# A nanobody against an HPr family phosphocarrier protein

The target, an HPr family phosphocarrier protein from a Planctomycetaceae bacterium: MGDDSSFNGDSVRRSVRLECANGLHLTPITALVKKASEFGADIRIRFDGKMANAKSAMDLMLLGATFGAELDVEVTGDDALPAMEAIASVLAEKRD

The starting nanobody, numbered sequentially along its chain: EVQLVESGGGLVQAGGSLRLSCVASGIEFSIYDMAWYRQPPGNERDWVATIFFSIVLEADSVKGRFTVSRDNAKNTLYLQMNSLEPEDTATYYCWDDISDIWGQGTLVTVSS

In silico complex, binder last:
């Protein structure tokens, strides 16, 4: 789709449901931190009045998100669109 | 207050090795999430590696060549860099997650 003029530094926001059966514990956190760190974008995840830097394992652990949590993801930066898609994919991945 | 001081940078030939140090003060180093980043000349700061408790995550571009370690008794984070390539030329920074503090950086130049 041909209109790419809108995202030079604009933030992208999306609500993503956490599909990890045991919530946001160490396994999905390590996957999320690695993926988020590959992007230059500022990636913030909000849940239950808390906010986490997605590049910070500690922040993510402190969110306390459980299976089915609705997570508000905000990504800012030149690579925000591919970063958002990657983060949403990790969060929505079904894990045992 | 929190301070991070990187050292160990310098000029090295391609294929060589360097060990960088990041000395931390004002934090309980053993429980913190810390990372190495680098900024190549004229480019944005890129993630290199993260250590969280006993878990190490590495960028694919450095996997197998760089090793992150920590000495809690000395409050020091290390980056052992082997098989260096000219594209590893950058200013290297350590970052502390909890305080969101960066060091001042140490320059690594890899010549061919």
């Amino acid at each position: 789709m041909g209109d790419d003029s809108s995202f030079n530094g604009d933030s992208v926001r999306r609500s993503v449901r956490l599909e990890c059966a045991n919530g946001l514990h160490l396994t999905p956190i390590t996957a999320l931190v690695k993926k988020a760190s590959e992007f230059g974008a500022d990636i913030r995840i909000r849940f239950d009045g808390k906010m986490a830097n997605a590049k910070s394992a500690m922040d993510l652990m402190l969110l306390g998100a459980t299976f089915g949590a609705e997570l508000d993801v905000e990504v800012t930066g030149d690579d925000a669109l591919p970063a958002m898609e990657a983060i949403a994919s990790v969060l929505a991945e079904k894990r045992d | 207050e929190v301070q991070l001081v990187e050292s160990g940078g310098g000029l090295v030939q391609a294929g060589g090795s360097l060990r960088l140090s990041c000395v931390a003060s004002g934090i309980e180093f053993s429980i913190y999430d810390m990372a190495w980043y680098r900024q190549p000349p004229g480019n944005e700061r890129d993630w290199v590696a993260t250590i969280f408790f006993s878990i190490v995550l590495e960028a694919d571009s450095v996997k197998g060549r760089f090793t992150v370690s920590r000495d809690n008794a000395k409050n020091t984070l290390y980056l052992q860099m082997n098989s260096l390539e000219p594209e590893d030329t950058a200013t290297y920074y350590c970052w502390d997650d909890i305080s969101d503090i960066w060091g001042q950086g140490t320059l690594v130049t890899v010549s061919s």

Every structure, gain and loss described here is a computational estimate, not a measurement.

## The CDR2 loop

Do the binder swaps F53→D and I55→L damage binding? They do: predicted binding suffers badly. In the starting design, which is the current lead, I55 rests against target L26 and T30, while F53 has no steady partner. The variant has no reliable pose, so neither the new charge nor the altered branching can be singled out.

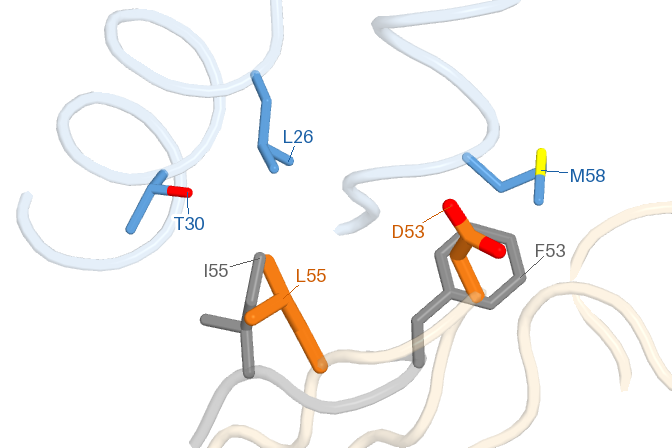
F53→D and I55→L near target L26, T30 and M58, with old side chains gray, new ones orange and target residues blue. These views use one predicted model apiece and draw its polar contacts as dashes; the text counts only contacts that most of the models share.

Would you expect F52→W with I55→L to destabilise the complex? Yes, it is likely destabilised. Binder F52 lies against target L26, A57 and M61, a nonpolar patch well suited to a phenyl ring. Tryptophan may be too bulky there, but the variant's placement is uncertain and the I55 swap could also contribute.

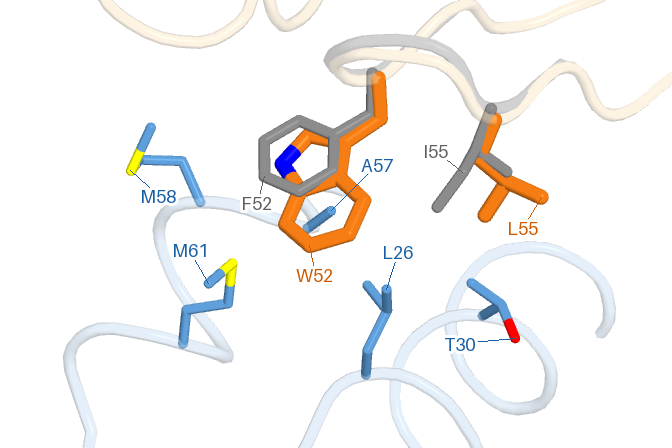
F52→W and I55→L, overlaid on the lead's pose, near target L26, T30, A57 and M61.

What is the net effect on binding of F52→H with L57→F? A large predicted loss, with no dependable pose. Binder L57 normally fits against T30, V33 and K34 on a target helix. Phenylalanine needs more room there, and histidine makes position 52 more polar, so either could disturb the packing.

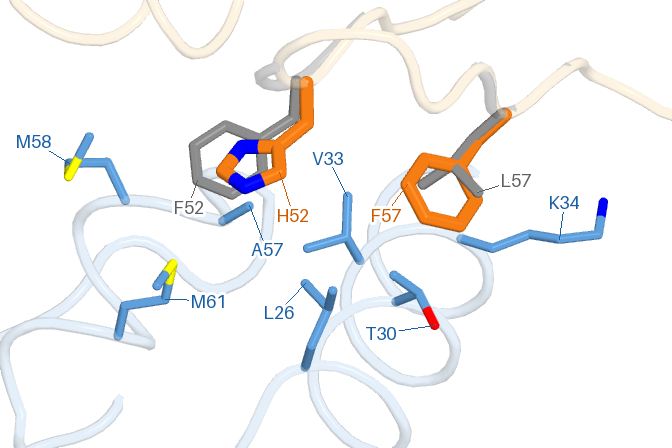
F52→H and L57→F, overlaid on the lead's pose, near target L26, V33, K34 and A57.

Does pairing F52→G with L57→Y harm binding? It does, severely, in the prediction. Glycine removes the ring that covers target L26, A57 and M61, while tyrosine brings a much larger group to the helix. No credible arrangement emerges, suggesting that bulk added at one site does not replace bulk removed at the other.

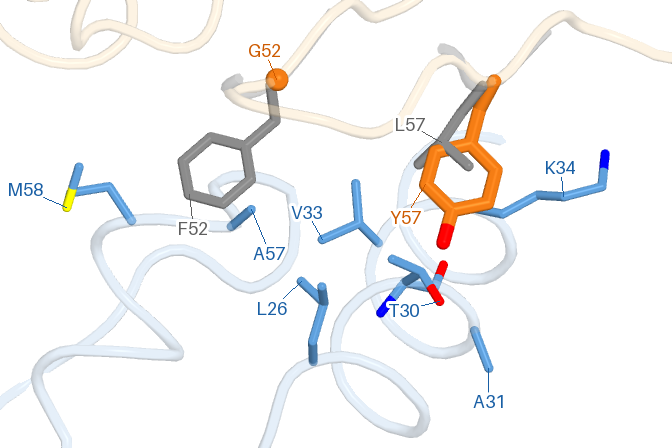
F52→G and L57→Y, overlaid on the lead's pose, near target L26, T30, V33, K34 and A57.

## Around target S56 and A57

Would you expect D33→P with F52→H to unsettle the complex? Yes, it is likely much less stable. Binder D33, in CDR1, hydrogen bonds to the backbone of target A57, a residue that F52 also touches. Proline's side chain cannot form that bond, and histidine again makes position 52 more polar. The model cannot place this variant with confidence.

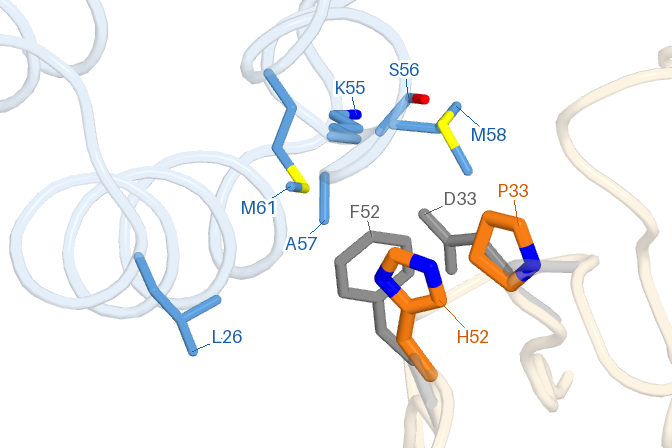
D33→P and F52→H, overlaid on the lead's pose, near target L26, S56, A57 and M61.

Where do F52→Y and E58→A leave binding? Far weaker, by the computed estimate, and without a trustworthy pose. Tyrosine adds a hydroxyl to a ring in nonpolar surroundings. Binder E58 meets target K34 through a backbone hydrogen bond, which alanine could in principle keep. That makes the hydroxyl a plausible culprit, though this round does not isolate it.

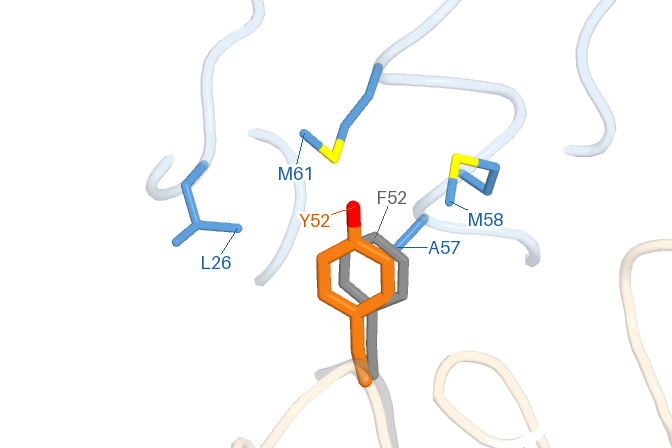
F52→Y, overlaid on the lead's pose, near target L26, A57, M58 and M61.

Does D97→I hurt binding? It does: predicted binding falls sharply. Binder D97, in CDR3, touches and hydrogen bonds to target S56, but also sits close to the like charge of target D59. Isoleucine removes both the repulsion and the polar group. The pose becomes uncertain, suggesting that a branched, oily side chain is a poor match for this polar spot.

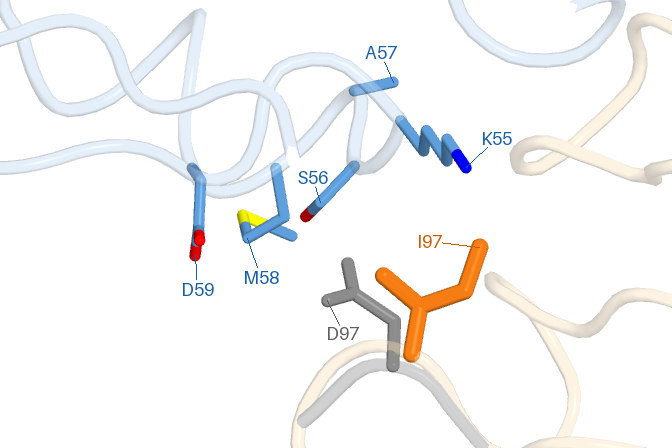
D97→I, overlaid on the lead's pose, near target K55, S56 and D59.

Should D33→E with I55→L be expected to destabilise the complex? Yes, it is likely destabilised, and no firm pose is found. Glutamate keeps the charge but adds a carbon, which may spoil the hydrogen bond to the target A57 backbone. Leucine also reshapes the side chain facing target L26 and T30, so the cause remains open.

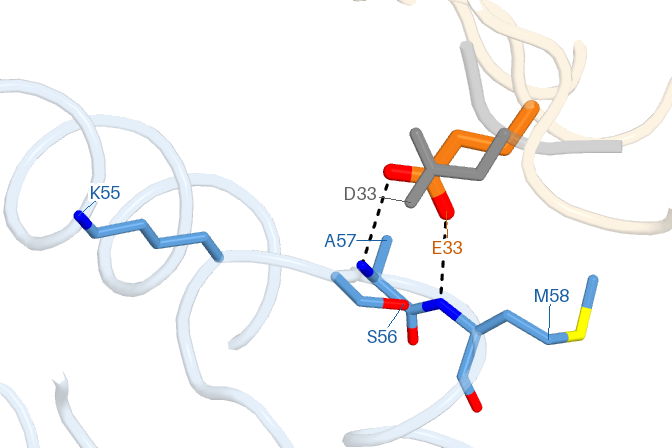
D33→E near target K55, S56, A57 and M58.

What is the net effect of D33→Y alone? A loss in predicted binding. The short carboxylate that bonds to the target A57 backbone gives way to a large ring, and the binder no longer docks convincingly. This single swap suggests that position 33 needs a compact hydrogen bond acceptor.

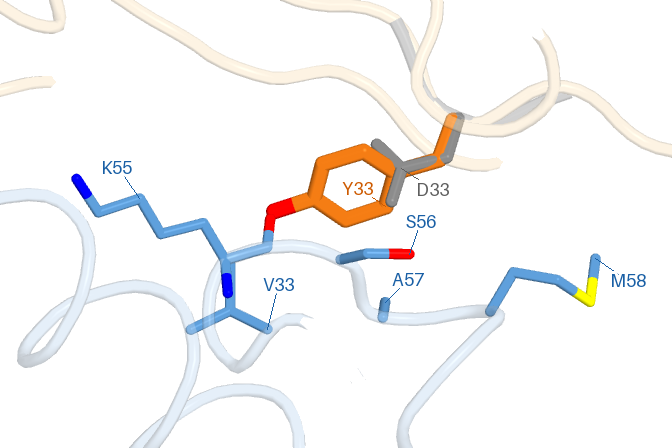
D33→Y, overlaid on the lead's pose, near target V33, S56, A57 and M58.

Does F52→W damage binding on its own? It does, and the predicted loss is large. No reliable pose replaces the fit of F52 against target L26, A57 and M61. Tryptophan is also aromatic and largely nonpolar, so size and shape probably matter here. The contacts do not explain why the loss is milder when I55→L accompanies it.

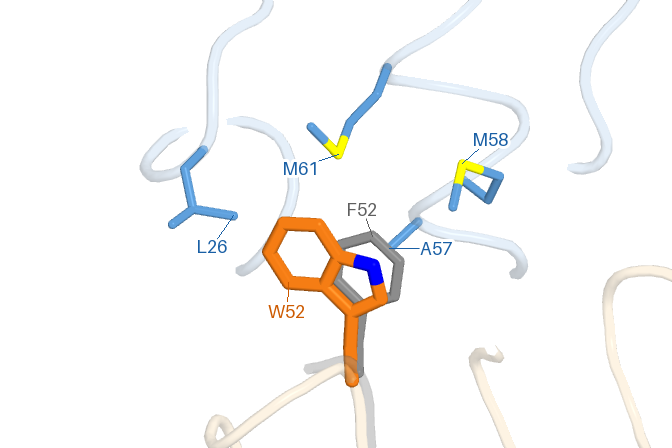
F52→W, overlaid on the lead's pose, near target L26, A57, M58 and M61.

Would you expect D97→Q to destabilise the complex? No, it is likely stabilised a great deal, and this variant becomes the current lead. Glutamine still touches target S56, though without the hydrogen bond, and places no negative charge beside target D59. Binder D33 also gains contact with S56. Since isoleucine removes the charge too yet fares badly, the advantage probably lies in being both neutral and polar.

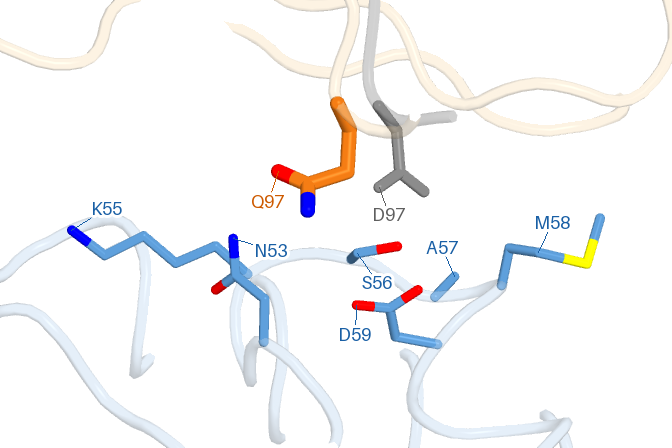
D97→Q near target N53, S56 and D59.

What happens to binding when this lead takes F52→L and W95→Y? It drops steeply in the prediction. Binder F52 now touches target T30 and A57, and leucine keeps only A57. In CDR3, W95 grazes target N53, whereas tyrosine has no steady partner. Binder L57 also loses target K34, so the two smaller side chains together appear to loosen the interface.

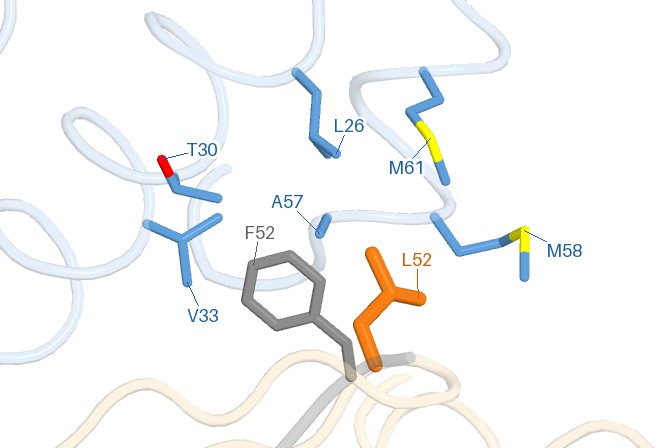
F52→L near target L26, T30, A57 and M61.

Do F52→K and Q97→Y impair binding? They do: predicted binding is far weaker, with no convincing pose. Lysine puts a charge where the phenyl ring meets target T30 and A57, and tyrosine may crowd target S56, where glutamine fits. Either could account for the loss.

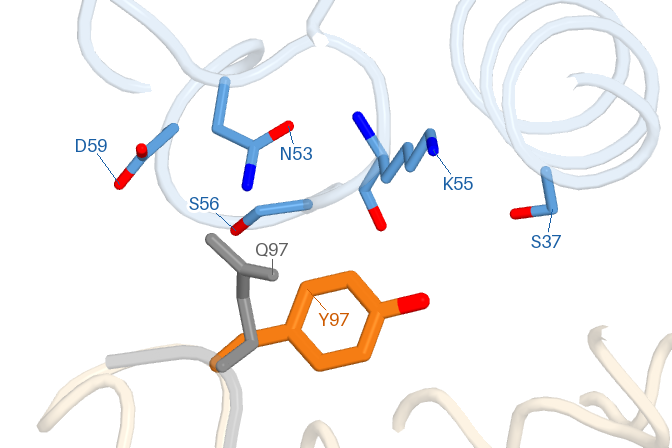
Q97→Y, overlaid on the lead's pose, near target N53, K55, S56 and D59.

## CDR2 and the target helices

Would you expect F53→E with I55→E to weaken the complex? Yes, it is likely weakened greatly. In the current lead, F53 rests on target M61 and I55 on target L26. The variant cannot be placed reliably, probably because carboxylates give up favorable contact with water when pressed against such nonpolar partners.

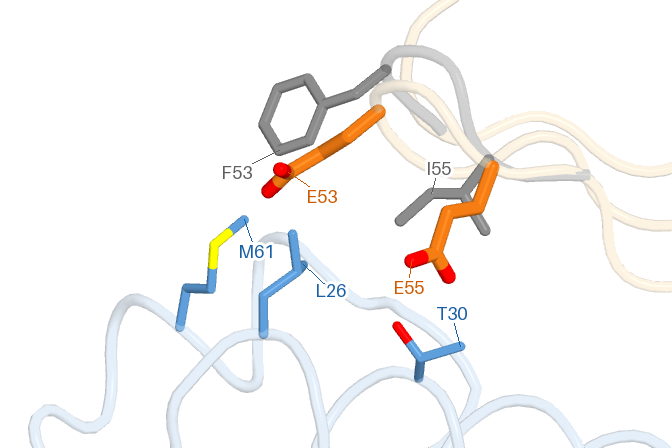
F53→E and I55→E, overlaid on the lead's pose, near target L26, T30 and M61.

What is the net effect of L57→I with E58→Y? A gain in predicted binding, and both swaps join the current lead. Isoleucine keeps leucine's contacts with target T30, V33 and K34, while tyrosine only brushes K34, as glutamate does in the preceding lead. Binder F52 regains target L26. The pair may seat CDR2 better, but neither swap can take the credit alone.

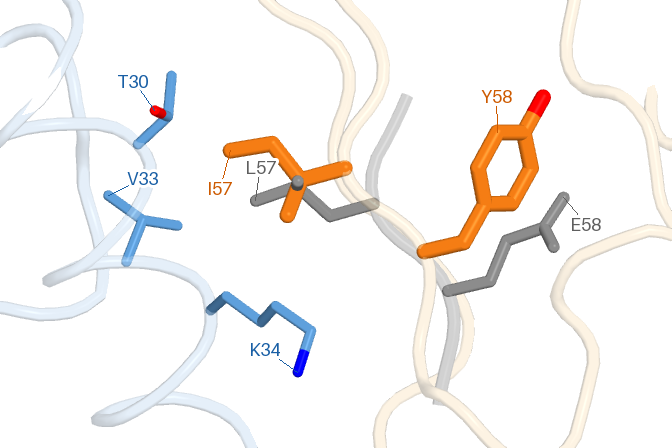
L57→I and E58→Y near target T30, V33 and K34.

Do F53→Y and Y58→W damage binding? They do: predicted binding declines. Binder F53 now lies on target M58 and M61, and tyrosine keeps only M58. Tryptophan at binder position 58 still just skims target K34. Although F52 picks up target M58, the lost contact with M61 may matter more.

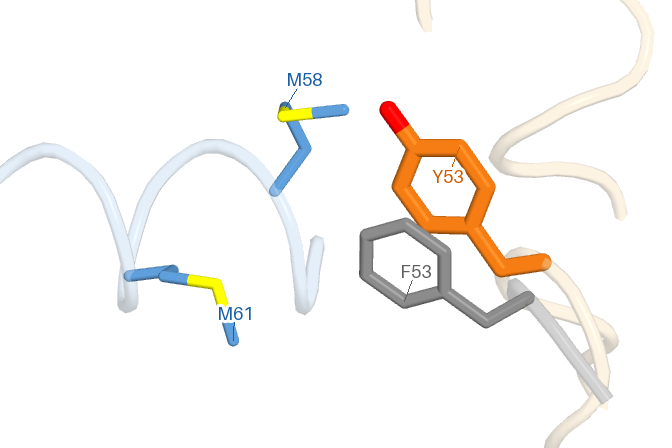
F53→Y near target M58 and M61.

## CDR1 and the neighboring loops

Would you expect D33→G with F52→L to destabilise the complex? Yes, likely by a wide margin. In the current lead, D33 nestles against target S56, A57 and M58, hydrogen bonding to S56 and to the backbone of the other two. Glycine removes that side chain, while leucine replaces the ring touching target L26, T30 and A57. With both changed, no dependable pose remains.

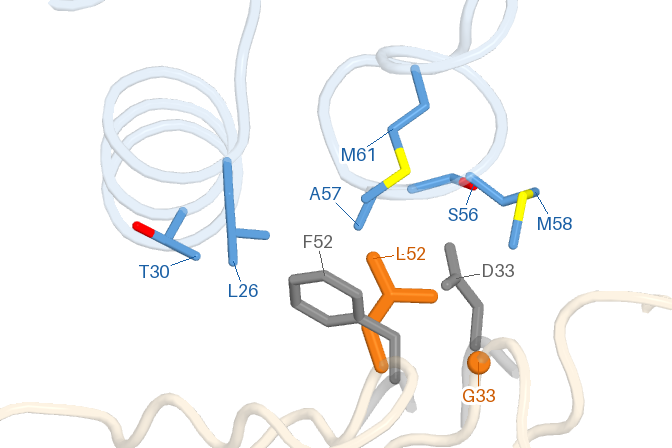
D33→G and F52→L, overlaid on the lead's pose, near target L26, T30, S56, A57 and M58.

How does binding respond to I31→L with D100→R? With a predicted gain, so both swaps are kept. In CDR1, I31 has no steady partner, whereas leucine lightly touches target M58. Position 100, in CDR3, makes no steady contact as either residue. Binder Q97 gains a hydrogen bond to target N53, which may help, but the contacts do not show which swap is responsible.

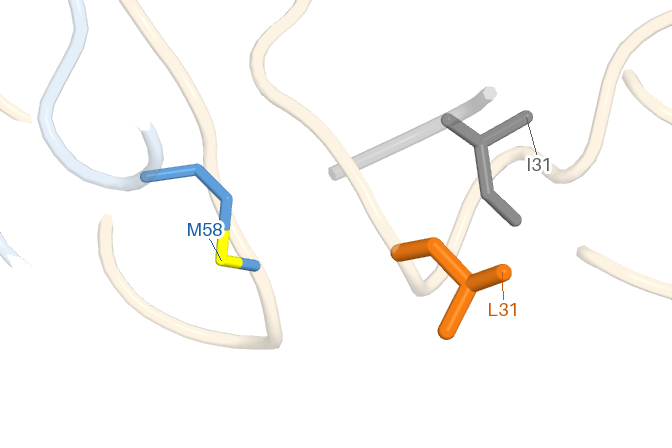
I31→L near target M58, with the previous binder overlaid on the new pose.

## The whole interface

The best design overall carries I31→L, L57→I, E58→Y, D97→Q and D100→R. It has a confidently modelled interface and is predicted to bind far better than the start.

Its sequence is: EVQLVESGGGLVQAGGSLRLSCVASGIEFSLYDMAWYRQPPGNERDWVATIFFSIVIYADSVKGRFTVSRDNAKNTLYLQMNSLEPEDTATYYCWDQISRIWGQGTLVTVSS

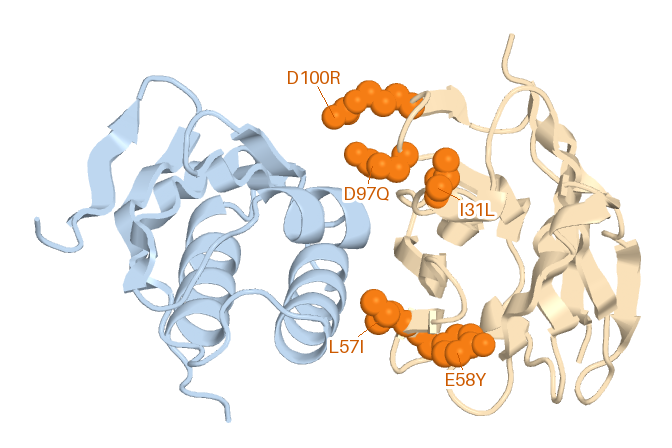
The final complex, with the target pale blue, the binder pale orange and the side chains that differ from the start as orange spheres.

What does this target want from a binder? The predictions favor nonpolar cover for its exposed helices. Binder F52 lies on target L26 and A57, F53 on target M58 and M61, I55 on target L26, and I57 on target T30, V33 and K34. Binder Y32 adds contact with target M58 and L62. From the framework, W47 rests on target K34 and S37, and D60 forms a salt bridge with K34, though it also sits near the like charge of target E38.

Around target S56, the predictions favor well-fitted polar groups: a short aspartate at binder position 33 to bond with S56 and the A57 and M58 backbone, and a neutral glutamine at 97, which in the final model bonds to target N53 and D59.

They disfavor a negative charge or an oily, branched side chain at 97, and a large ring at 33. Designs with acids at 53 or 55, or aromatic rings at 57, also fare poorly, though those swaps are only tried in pairs. Every variant that replaces D33 or F52 is predicted to bind less well, so both are best left in place.